The binder covered a stretch of Memo-like protein from Digenea made of largely hydrophobic β-strands, bordered by helices and by loops bearing charged side chains. Strands like these offer backbone hydrogen bonds to a partner strand and greasy surfaces to its side chains.

Target sequence: MFLTRNPFTIVPLVVGTLTPEIEAAYGEILAPYLADPETVFVISSDFCHWGRRFRFQYYDQADGEIWQSIEKLDLQGMNAIGSLDPEEFTAYLRKYGNTICGRRGISVLLNAIQKMNRDRSKSGHELRFLKYAQSSQCRSLDDSSVSYAAASLVTRH

Starting 64-residue minibinder: EEKAVFFKSDENAVEFLAKEAKKYNFKQIIVIFEIDEKYTEEEKKNRIKFIKKFLKELEELLSQ

Computed backbone of the complex, before any changes:
């Protein structure tokens, strides 16, 4: 008998530059796998990469210190992703240009969720952000940081 | 139940992923990475090294 204890499969997908149309197409392809209760999706991404070395120094002084402005920028991104509407996230990225390194993979996932939910009137999913942190608290234009977050997608009844 | 996880690449993201996968008894893990076409050749090389390390560590933890 040939059996492996706790068998599992890891499928790595590496994406490059995508358009919203291609993101939607990949979402349609992946939706059946997302619906499989034995399959989980993992999106490898950090959030804001802030600083001169990243060529991104967004700062709204109304938010307080630079790190507080970064936090608000990222929270707005997390809210856009949490809407589960890929157009909301695309609009967020167009408006702010946040340096989310896995943004295209996130958009593919949002499209897969949208495709899976197309014919559902009562079923819902909730994206729950479990952790947010910054590598350091930026206070001047000479500083830099990388933000990170963790989230899980759960089915609500 | 479906799970999607976003992690900082330089933390214990792999340990968290392995824990969640075991908690929910997933048998297939689809991991989506991004390599931006605008990356320099050095950045692409480093990104590939990161991806290989990530996948190796995840496989090891899931096998425990």
């Amino acid at each position: 008998m040939f059996l492996t204890r706790n068998p599992f499969t890891i499928v790595p997908l590496v994406v490059g530059t995508l358009t919203p149309e291609i993101e939607a197409a990949y979402g349609e392809i992946l939706a059946p796998y997302l619906a499989d209760p034995e399959t989980v999706f993992v999106i490898s991404s950090d959030f804001c990469h802030w600083g001169r070395r990243f060529r991104f120094q967004y700062y709204d002084q109304a938010d307080g210190e630079i790190w507080q402005s970064i936090e608000k920028l990222d929270l707005q991104g997390m809210n856009a992703i949490g809407s589960l509407d890929p157009e909301e996230f695309t609009a967020y990225l167009r408006k702010y240009g946040n340096t989310i390194c896995g943004r295209r993979g996130i958009s593919v996932l949002l499209n897969a969720i949208q495709k899976m939910n197309r014919d559902r009137s009562k079923s819902g999913h909730e994206l729950r952000f479990l952790k947010y942190a910054q590598s350091s608290q930026c206070r001047s234009l000479d500083d830099s940081s990388v933000s990170y977050a963790a989230a899980s997608l759960v089915t609500r009844h | 139940e479906e799970k999607a996880v976003f992690f900082k690449s330089d933390e214990n993201a792999v340990e968290f992923l392995a824990k969640e996968a075991k908690k929910y008894n997933f048998k297939q893990i689809i991991v989506i990475f991004e390599i931006d076409e605008k990356y320099t050749e050095e950045e692409k090389k480093n990104r590939i090294k990161f991806i290989k390390k990530f996948l190796k560590e995840l496989e090891e933890l899931l096998s425990q």

The binder's first strand paired with target Phe41 and Ile43, while its second ran between the target strands containing Val11 and Val42. All structures and outcomes were computed, not measured experimentally. Each mutant carried replacements in the binder and was compared with the baseline, the best design up to that point.

The first mutant had arginine in place of Lys27, lysine in place of Ile32 and valine in place of Ile35, and was a far poorer predicted binder. No reliable bound structure emerged. Ile32, in the second strand, had nestled against target Leu13, Val15 and Ile43, so a charge there was a plausible cause.

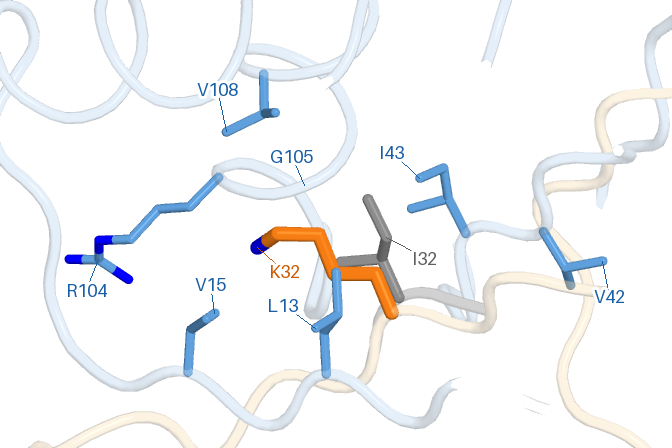
Lysine (orange) in place of Ile32 (gray), with target residues including Leu13, Val15 and Ile43 in blue. Here and below, any dashes link polar atoms that lie close in one sampled model; some don't hold up in repeat predictions, and the text doesn't count them.

With tyrosine in place of Asp36, glutamate in place of Arg47 and aspartate in place of Glu59, predicted affinity fell. Binder Asp36, in a loop, had formed salt bridges with target Arg103 and Arg104, whereas the uncharged tyrosine only grazed Arg103. Position 59 also lost its contact with target Phe8.

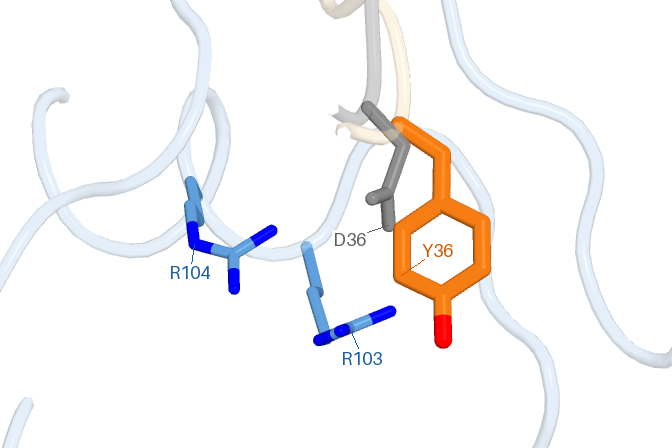
Tyrosine in place of Asp36, near target Arg103 and Arg104.

Lysine in place of Glu2 and isoleucine in place of Val5 gave a better predicted binder, which became the baseline. Position 2 traded a hydrogen bond to target Thr155 for contact with Ser152. The larger Ile5 reached target Val40 and added backbone pairing with Phe41, while binder Glu1 paired with target Thr155. Together, these suggested a more firmly seated first strand.

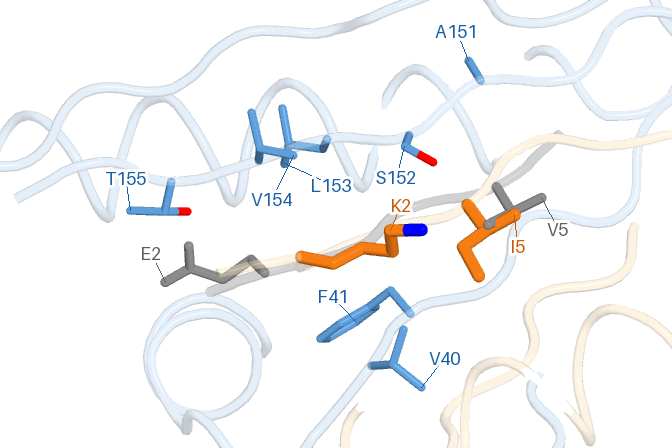
Lysine in place of Glu2 and isoleucine in place of Val5, near target Val40, Phe41, Ser152 and Thr155.

Predicted affinity fell with valine in place of Lys3 and proline in place of Phe7. Lys3, in the first strand, had hydrogen-bonded to the backbone of target Leu34, which valine's side chain could not do. Binder Lys2 took over that bond, but Glu1 lost its pairing with target Thr155. Pro7 met target Tyr148 and Ala149 instead of Val42.

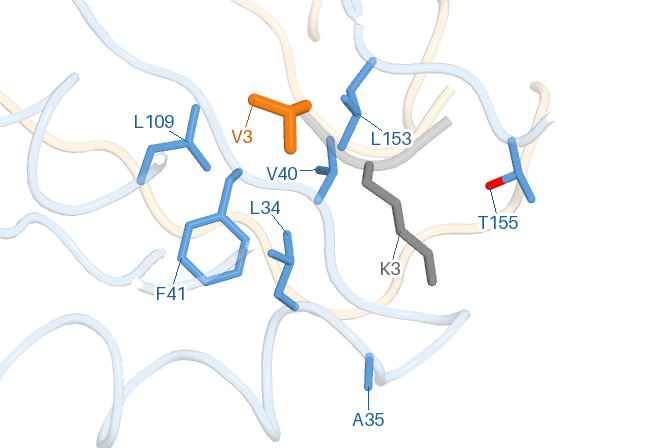
Valine in place of Lys3, near target Leu34, Phe41 and Leu153.

A mutant with lysine in place of Leu17, proline in place of Glu59 and alanine in place of Leu62 was a much poorer predicted binder. Position 17, in the first helix, lost target Val42, and the short Ala62 kept target Phe8 but lost Ile10. Proline, lacking an amide hydrogen, may also have disrupted the second helix.

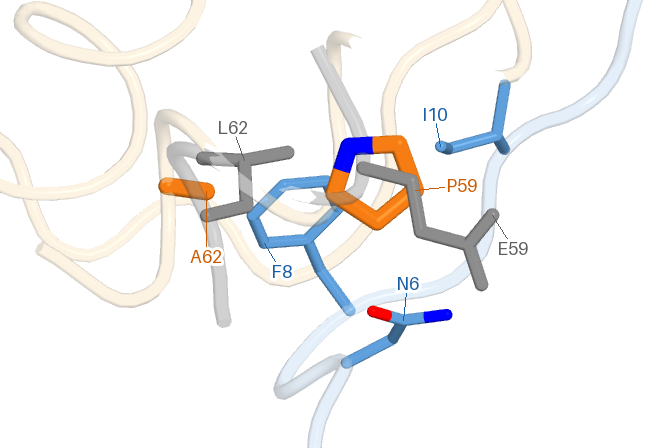
Proline in place of Glu59 and alanine in place of Leu62, near target Asn6, Phe8 and Ile10.

Asparagine in place of Lys8, histidine in place of Phe26 and alanine in place of Ile29 lowered predicted affinity. Asn8 still touched target Tyr148, but His26 lost target Thr39. Ala29 kept the second strand's backbone bonds while exchanging target Val40 for Phe8, possibly leaving that spot underfilled.

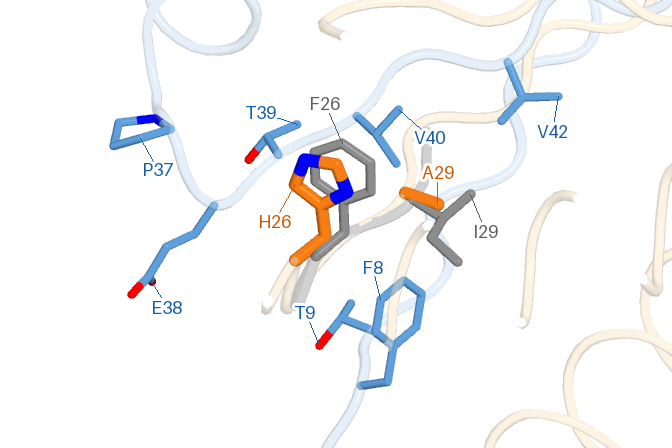
Alanine in place of Ile29 and histidine in place of Phe26, near target Phe8, Thr39 and Val40.

With proline in place of Phe7, histidine in place of Phe26 and asparagine in place of Ser63, predicted affinity rose, and all were carried into the baseline. Pro7 stayed against target Val42, His26 retained only Val40, and Asn63 hardly reached the target. The gains lay elsewhere, as binder Glu1, Lys3 and Lys8 acquired contacts with target Pro37, Leu34 and Lys131, respectively. Pro7 and His26 had both appeared in losing mutants, so a combination's result could not be pinned on each member.

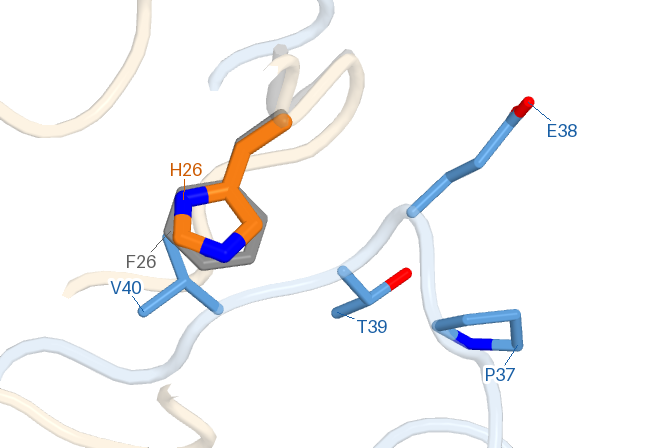
Histidine in place of Phe26, near target Glu38, Thr39 and Val40.

Valine in place of Lys3, asparagine in place of Lys8 and glycine in place of Asn25 made a poorer predicted binder. Val3 lacked lysine's hydrogen bonds to the backbone of target Leu34 and Asp36, and Asn8 withdrew from the patch around target Tyr148. As in the earlier Val3 mutant, binder Glu1 came unpaired from target Thr155, suggesting that Lys3 helped anchor this end.

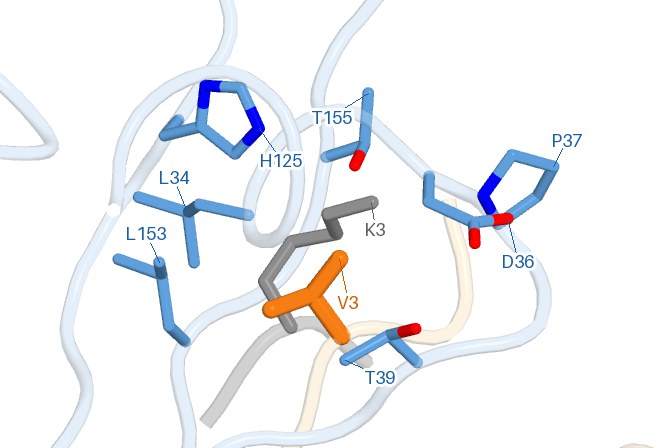
Valine in place of Lys3, near target Leu34, Asp36 and Leu153.

Predicted affinity fell sharply with isoleucine in place of Ala4, leucine in place of Phe6 and alanine in place of Ile29. The Phe6 ring had sat among target Ile43, Ile106, Leu109, Leu127 and Ala151, whereas leucine made only glancing contacts. Ile4 lost alanine's backbone pairing with target Leu153, so the first strand appeared to have slipped. Ala29 again lost target Val40.

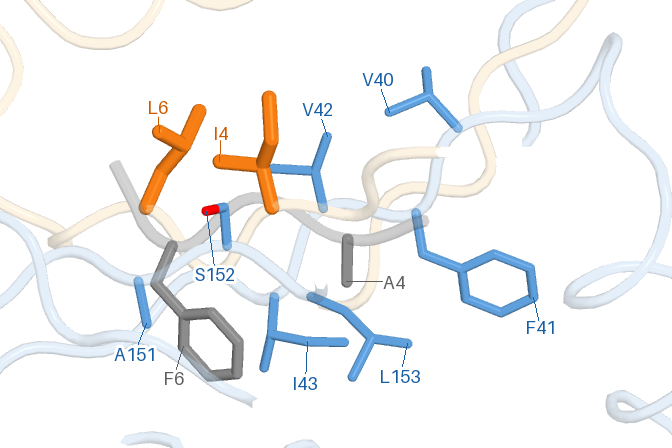
Leucine in place of Phe6 and isoleucine in place of Ala4, near target Val40, Ile43, Ala151 and Leu153.

The mutant with isoleucine in place of Ala4 and arginine in place of Gln28 was a poorer predicted binder. Arg28 kept its second-strand pairing and added a salt bridge to target Asp36. Ile4, however, again moved to target Val40, perhaps being too bulky for alanine's niche among target Phe41, Leu109 and Leu153.

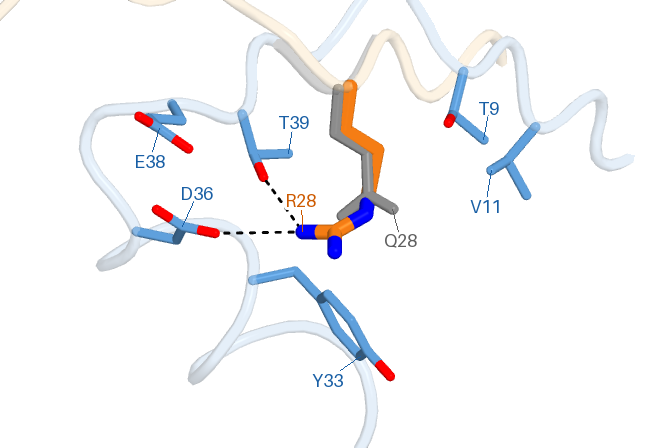
Arginine in place of Gln28, near target Tyr33, Asp36 and Thr39.

Asparagine in place of Lys8 with arginine in place of Gln28 left predicted affinity essentially unchanged, and the baseline stood. The salt bridge to target Asp36 returned, possibly offsetting Asn8's looser contact around target Tyr148. Since Arg28 was tolerated here, Ile4 was the likelier cause of the preceding loss.

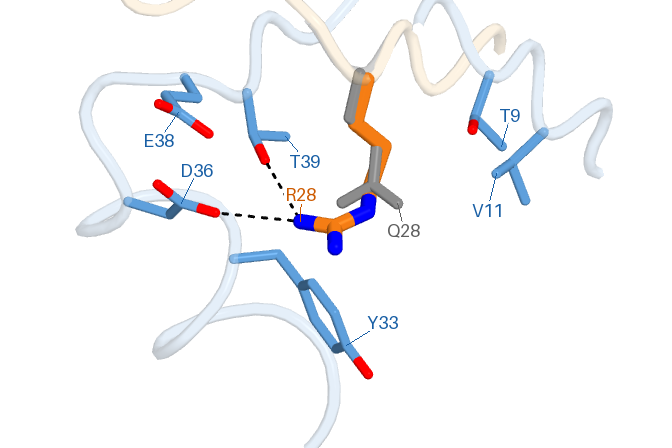
Arginine in place of Gln28, near target Val11, Asp36 and Thr39.

Aspartate in place of Glu1 and leucine in place of Glu34 produced a much poorer predicted binder. Glu34, in the second strand, had formed a salt bridge with target Arg104 and hydrogen bonds to the backbone of Arg103 and Arg104. Leucine could supply neither, Asp1 lost its hold on the target, and the binder shifted position.

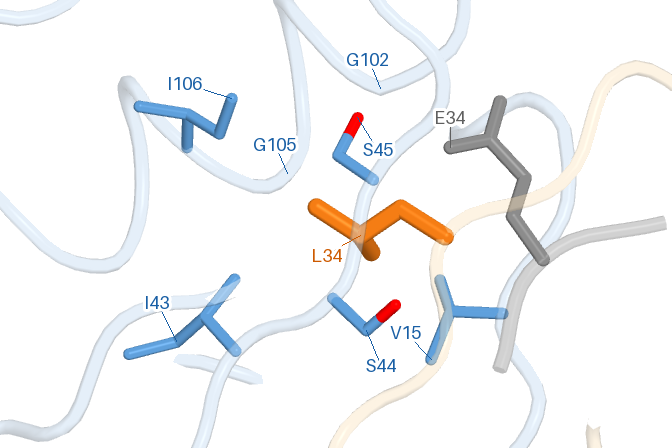
Leucine in place of Glu34, near target Val15, Ile43 and Gly102.

With valine in place of Ile29 and asparagine in place of Arg47, predicted affinity fell steeply. Val29 kept isoleucine's contacts, and Arg47 had merely brushed target Ser44. Binder Lys8 lost several neighbors, but the contacts did not explain so large a drop.

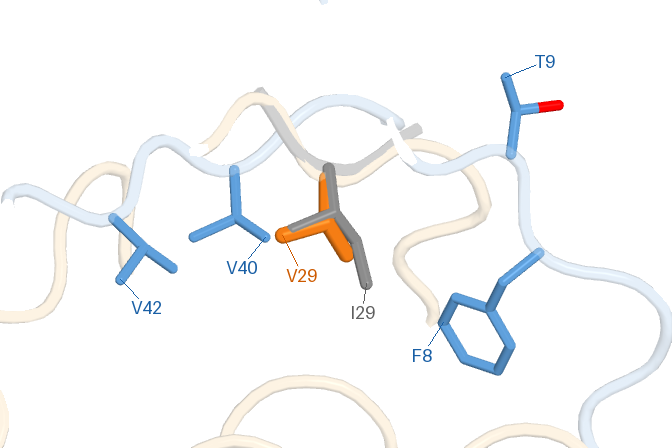
Valine in place of Ile29, near target Thr9, Val40 and Val42.

Lysine in place of Phe33, methionine in place of Glu34 and glycine in place of Asn63 yielded a far poorer predicted binder. Lys33 hydrogen-bonded to target Ser44 but lost the ring's contact with Val14. Met34 lay against target Arg103 and Arg104 without glutamate's polar bonds, suggesting that filling the space was not enough.

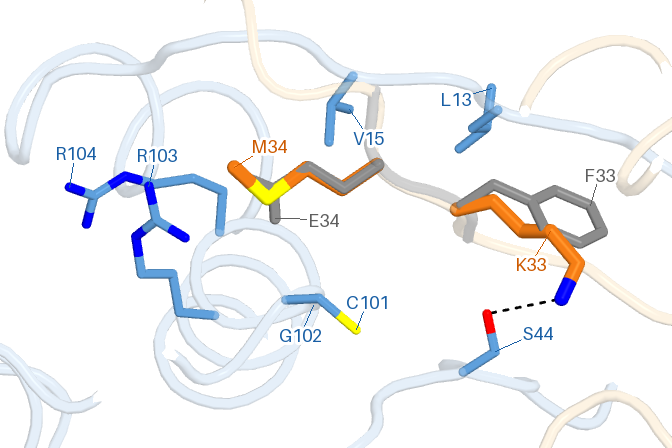
Methionine in place of Glu34 and lysine in place of Phe33, near target Val14, Ser44, Arg103 and Arg104.

Predicted affinity fell greatly with glutamate in place of Lys8 and arginine in place of Ile29. The complex could not be modelled with confidence, leaving no new contacts to read. Arginine may have been unsuited to the hydrophobic spot beside target Val40, although the charge reversal near target Tyr148 could have contributed.

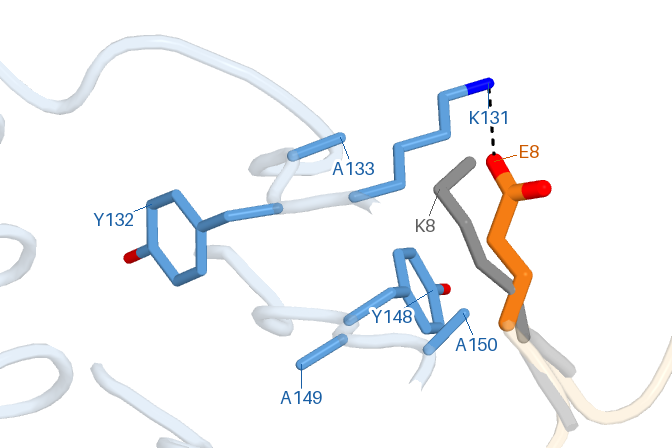
Glutamate in place of Lys8, near target Lys131, Tyr148 and Ala149.

Methionine in place of Phe6, serine in place of Asp10 and lysine in place of Leu55 made a poorer predicted binder. Met6 kept its pairing with target Ala151 but left Ile43, Ile106, Leu109 and Leu127, so, like leucine, it seemed an inadequate substitute for the ring. Ser10 lost target Tyr148, while Lys55 retained Pro12.

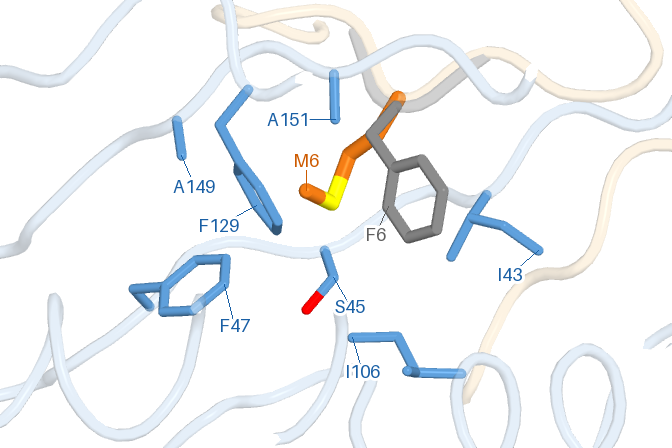
Methionine in place of Phe6, near target Ile43, Phe47, Ile106 and Ala151.

With methionine in place of Glu1, glutamine in place of His26 and leucine in place of Val31, predicted affinity fell. Met1 and Leu31 preserved the old contacts, and Gln26 added hydrogen bonds to the target backbone around Thr39. Binder Ile32 lost target Leu13, hinting at a disturbed second strand, but the cause remained unclear.

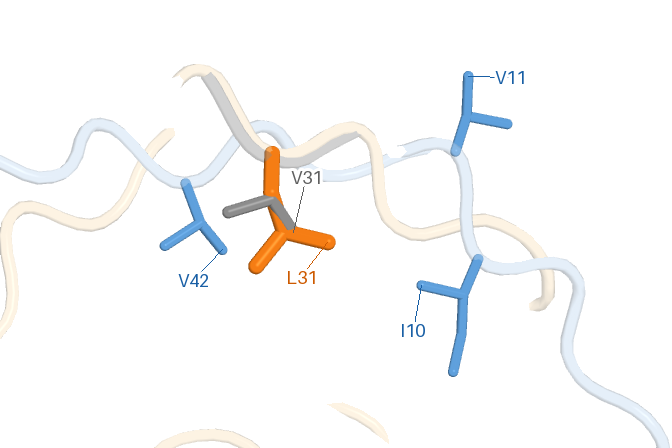
Leucine in place of Val31, near target Ile10, Val11 and Val42.

Tryptophan in place of Gln28 and tyrosine in place of Glu34 gave a much poorer predicted binder. Trp28 lost the hydrogen bond to target Thr39, which both glutamine and arginine had made. Tyr34 rested on target Cys101 and Gly102 and, like leucine and methionine, lacked the salt bridge to Arg104.

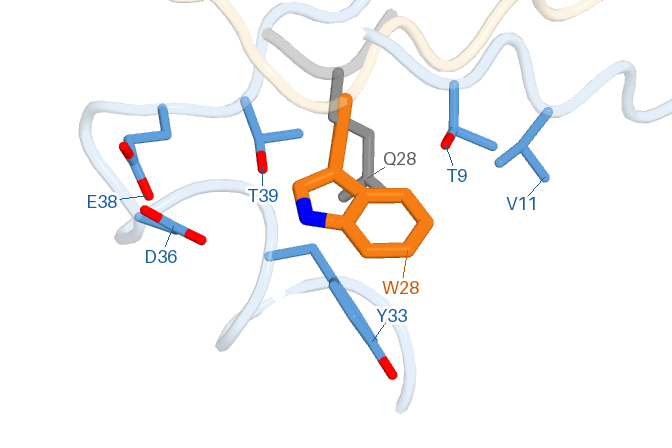
Tryptophan in place of Gln28, near target Thr9, Val11 and Thr39.

Predicted affinity fell sharply with methionine in place of Phe33 and methionine in place of Glu59. Met59 gained firmer contact with target Ile10, but Met33, like lysine, lost target Val14, suggesting that the aromatic ring mattered. Binder Phe6 also lost target Ile106.

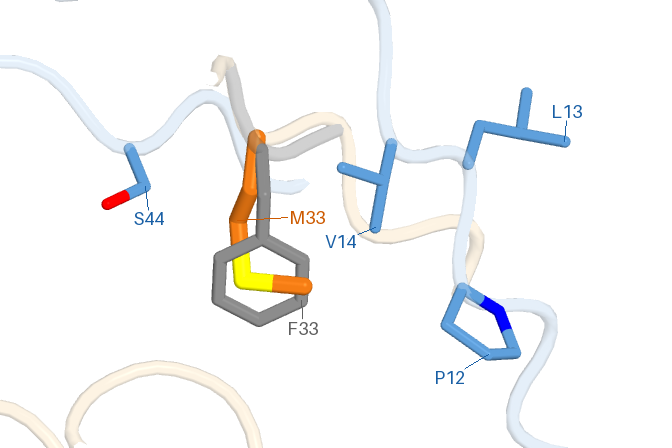
Methionine in place of Phe33, near target Leu13, Val14 and Ser44.

The best design, a better predicted binder than the start, carried Lys2, Ile5, Pro7, His26 and Asn63.

Final sequence: EKKAIFPKSDENAVEFLAKEAKKYNHKQIIVIFEIDEKYTEEEKKNRIKFIKKFLKELEELLNQ

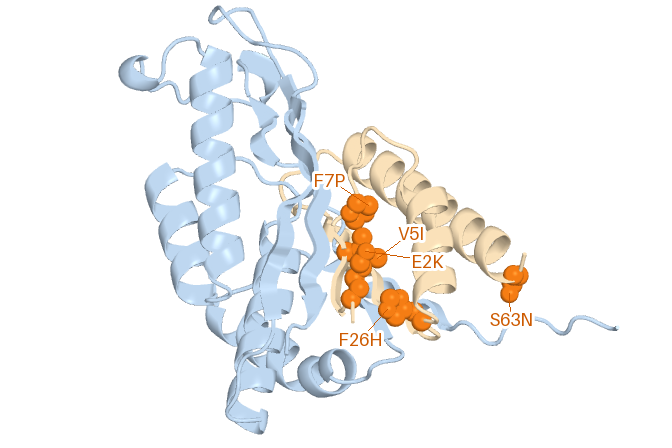
The final complex, with the target pale blue, the binder pale orange and the changed side chains as orange spheres.

Although replacements were never tested singly, the predictions favored two binder strands paired with the target's backbone. The first suited a lysine at position 3 reaching target Leu34 and Asp36, a small residue at 4, isoleucine at 5 and an aromatic ring at 6 beside target Ile106 and Leu109. The second suited a hydrogen-bonding side chain at 28, isoleucines at 29 and 32, phenylalanine at 33 against target Val14, and acidic residues at 34 and nearby 36 facing target Arg103 and Arg104. Helical leucines at 17 and 62 covered target Val42 and Ile10. The predictions disfavored charges at these hydrophobic sites, bulk at position 4, and loss of either ring or of the acidic pair.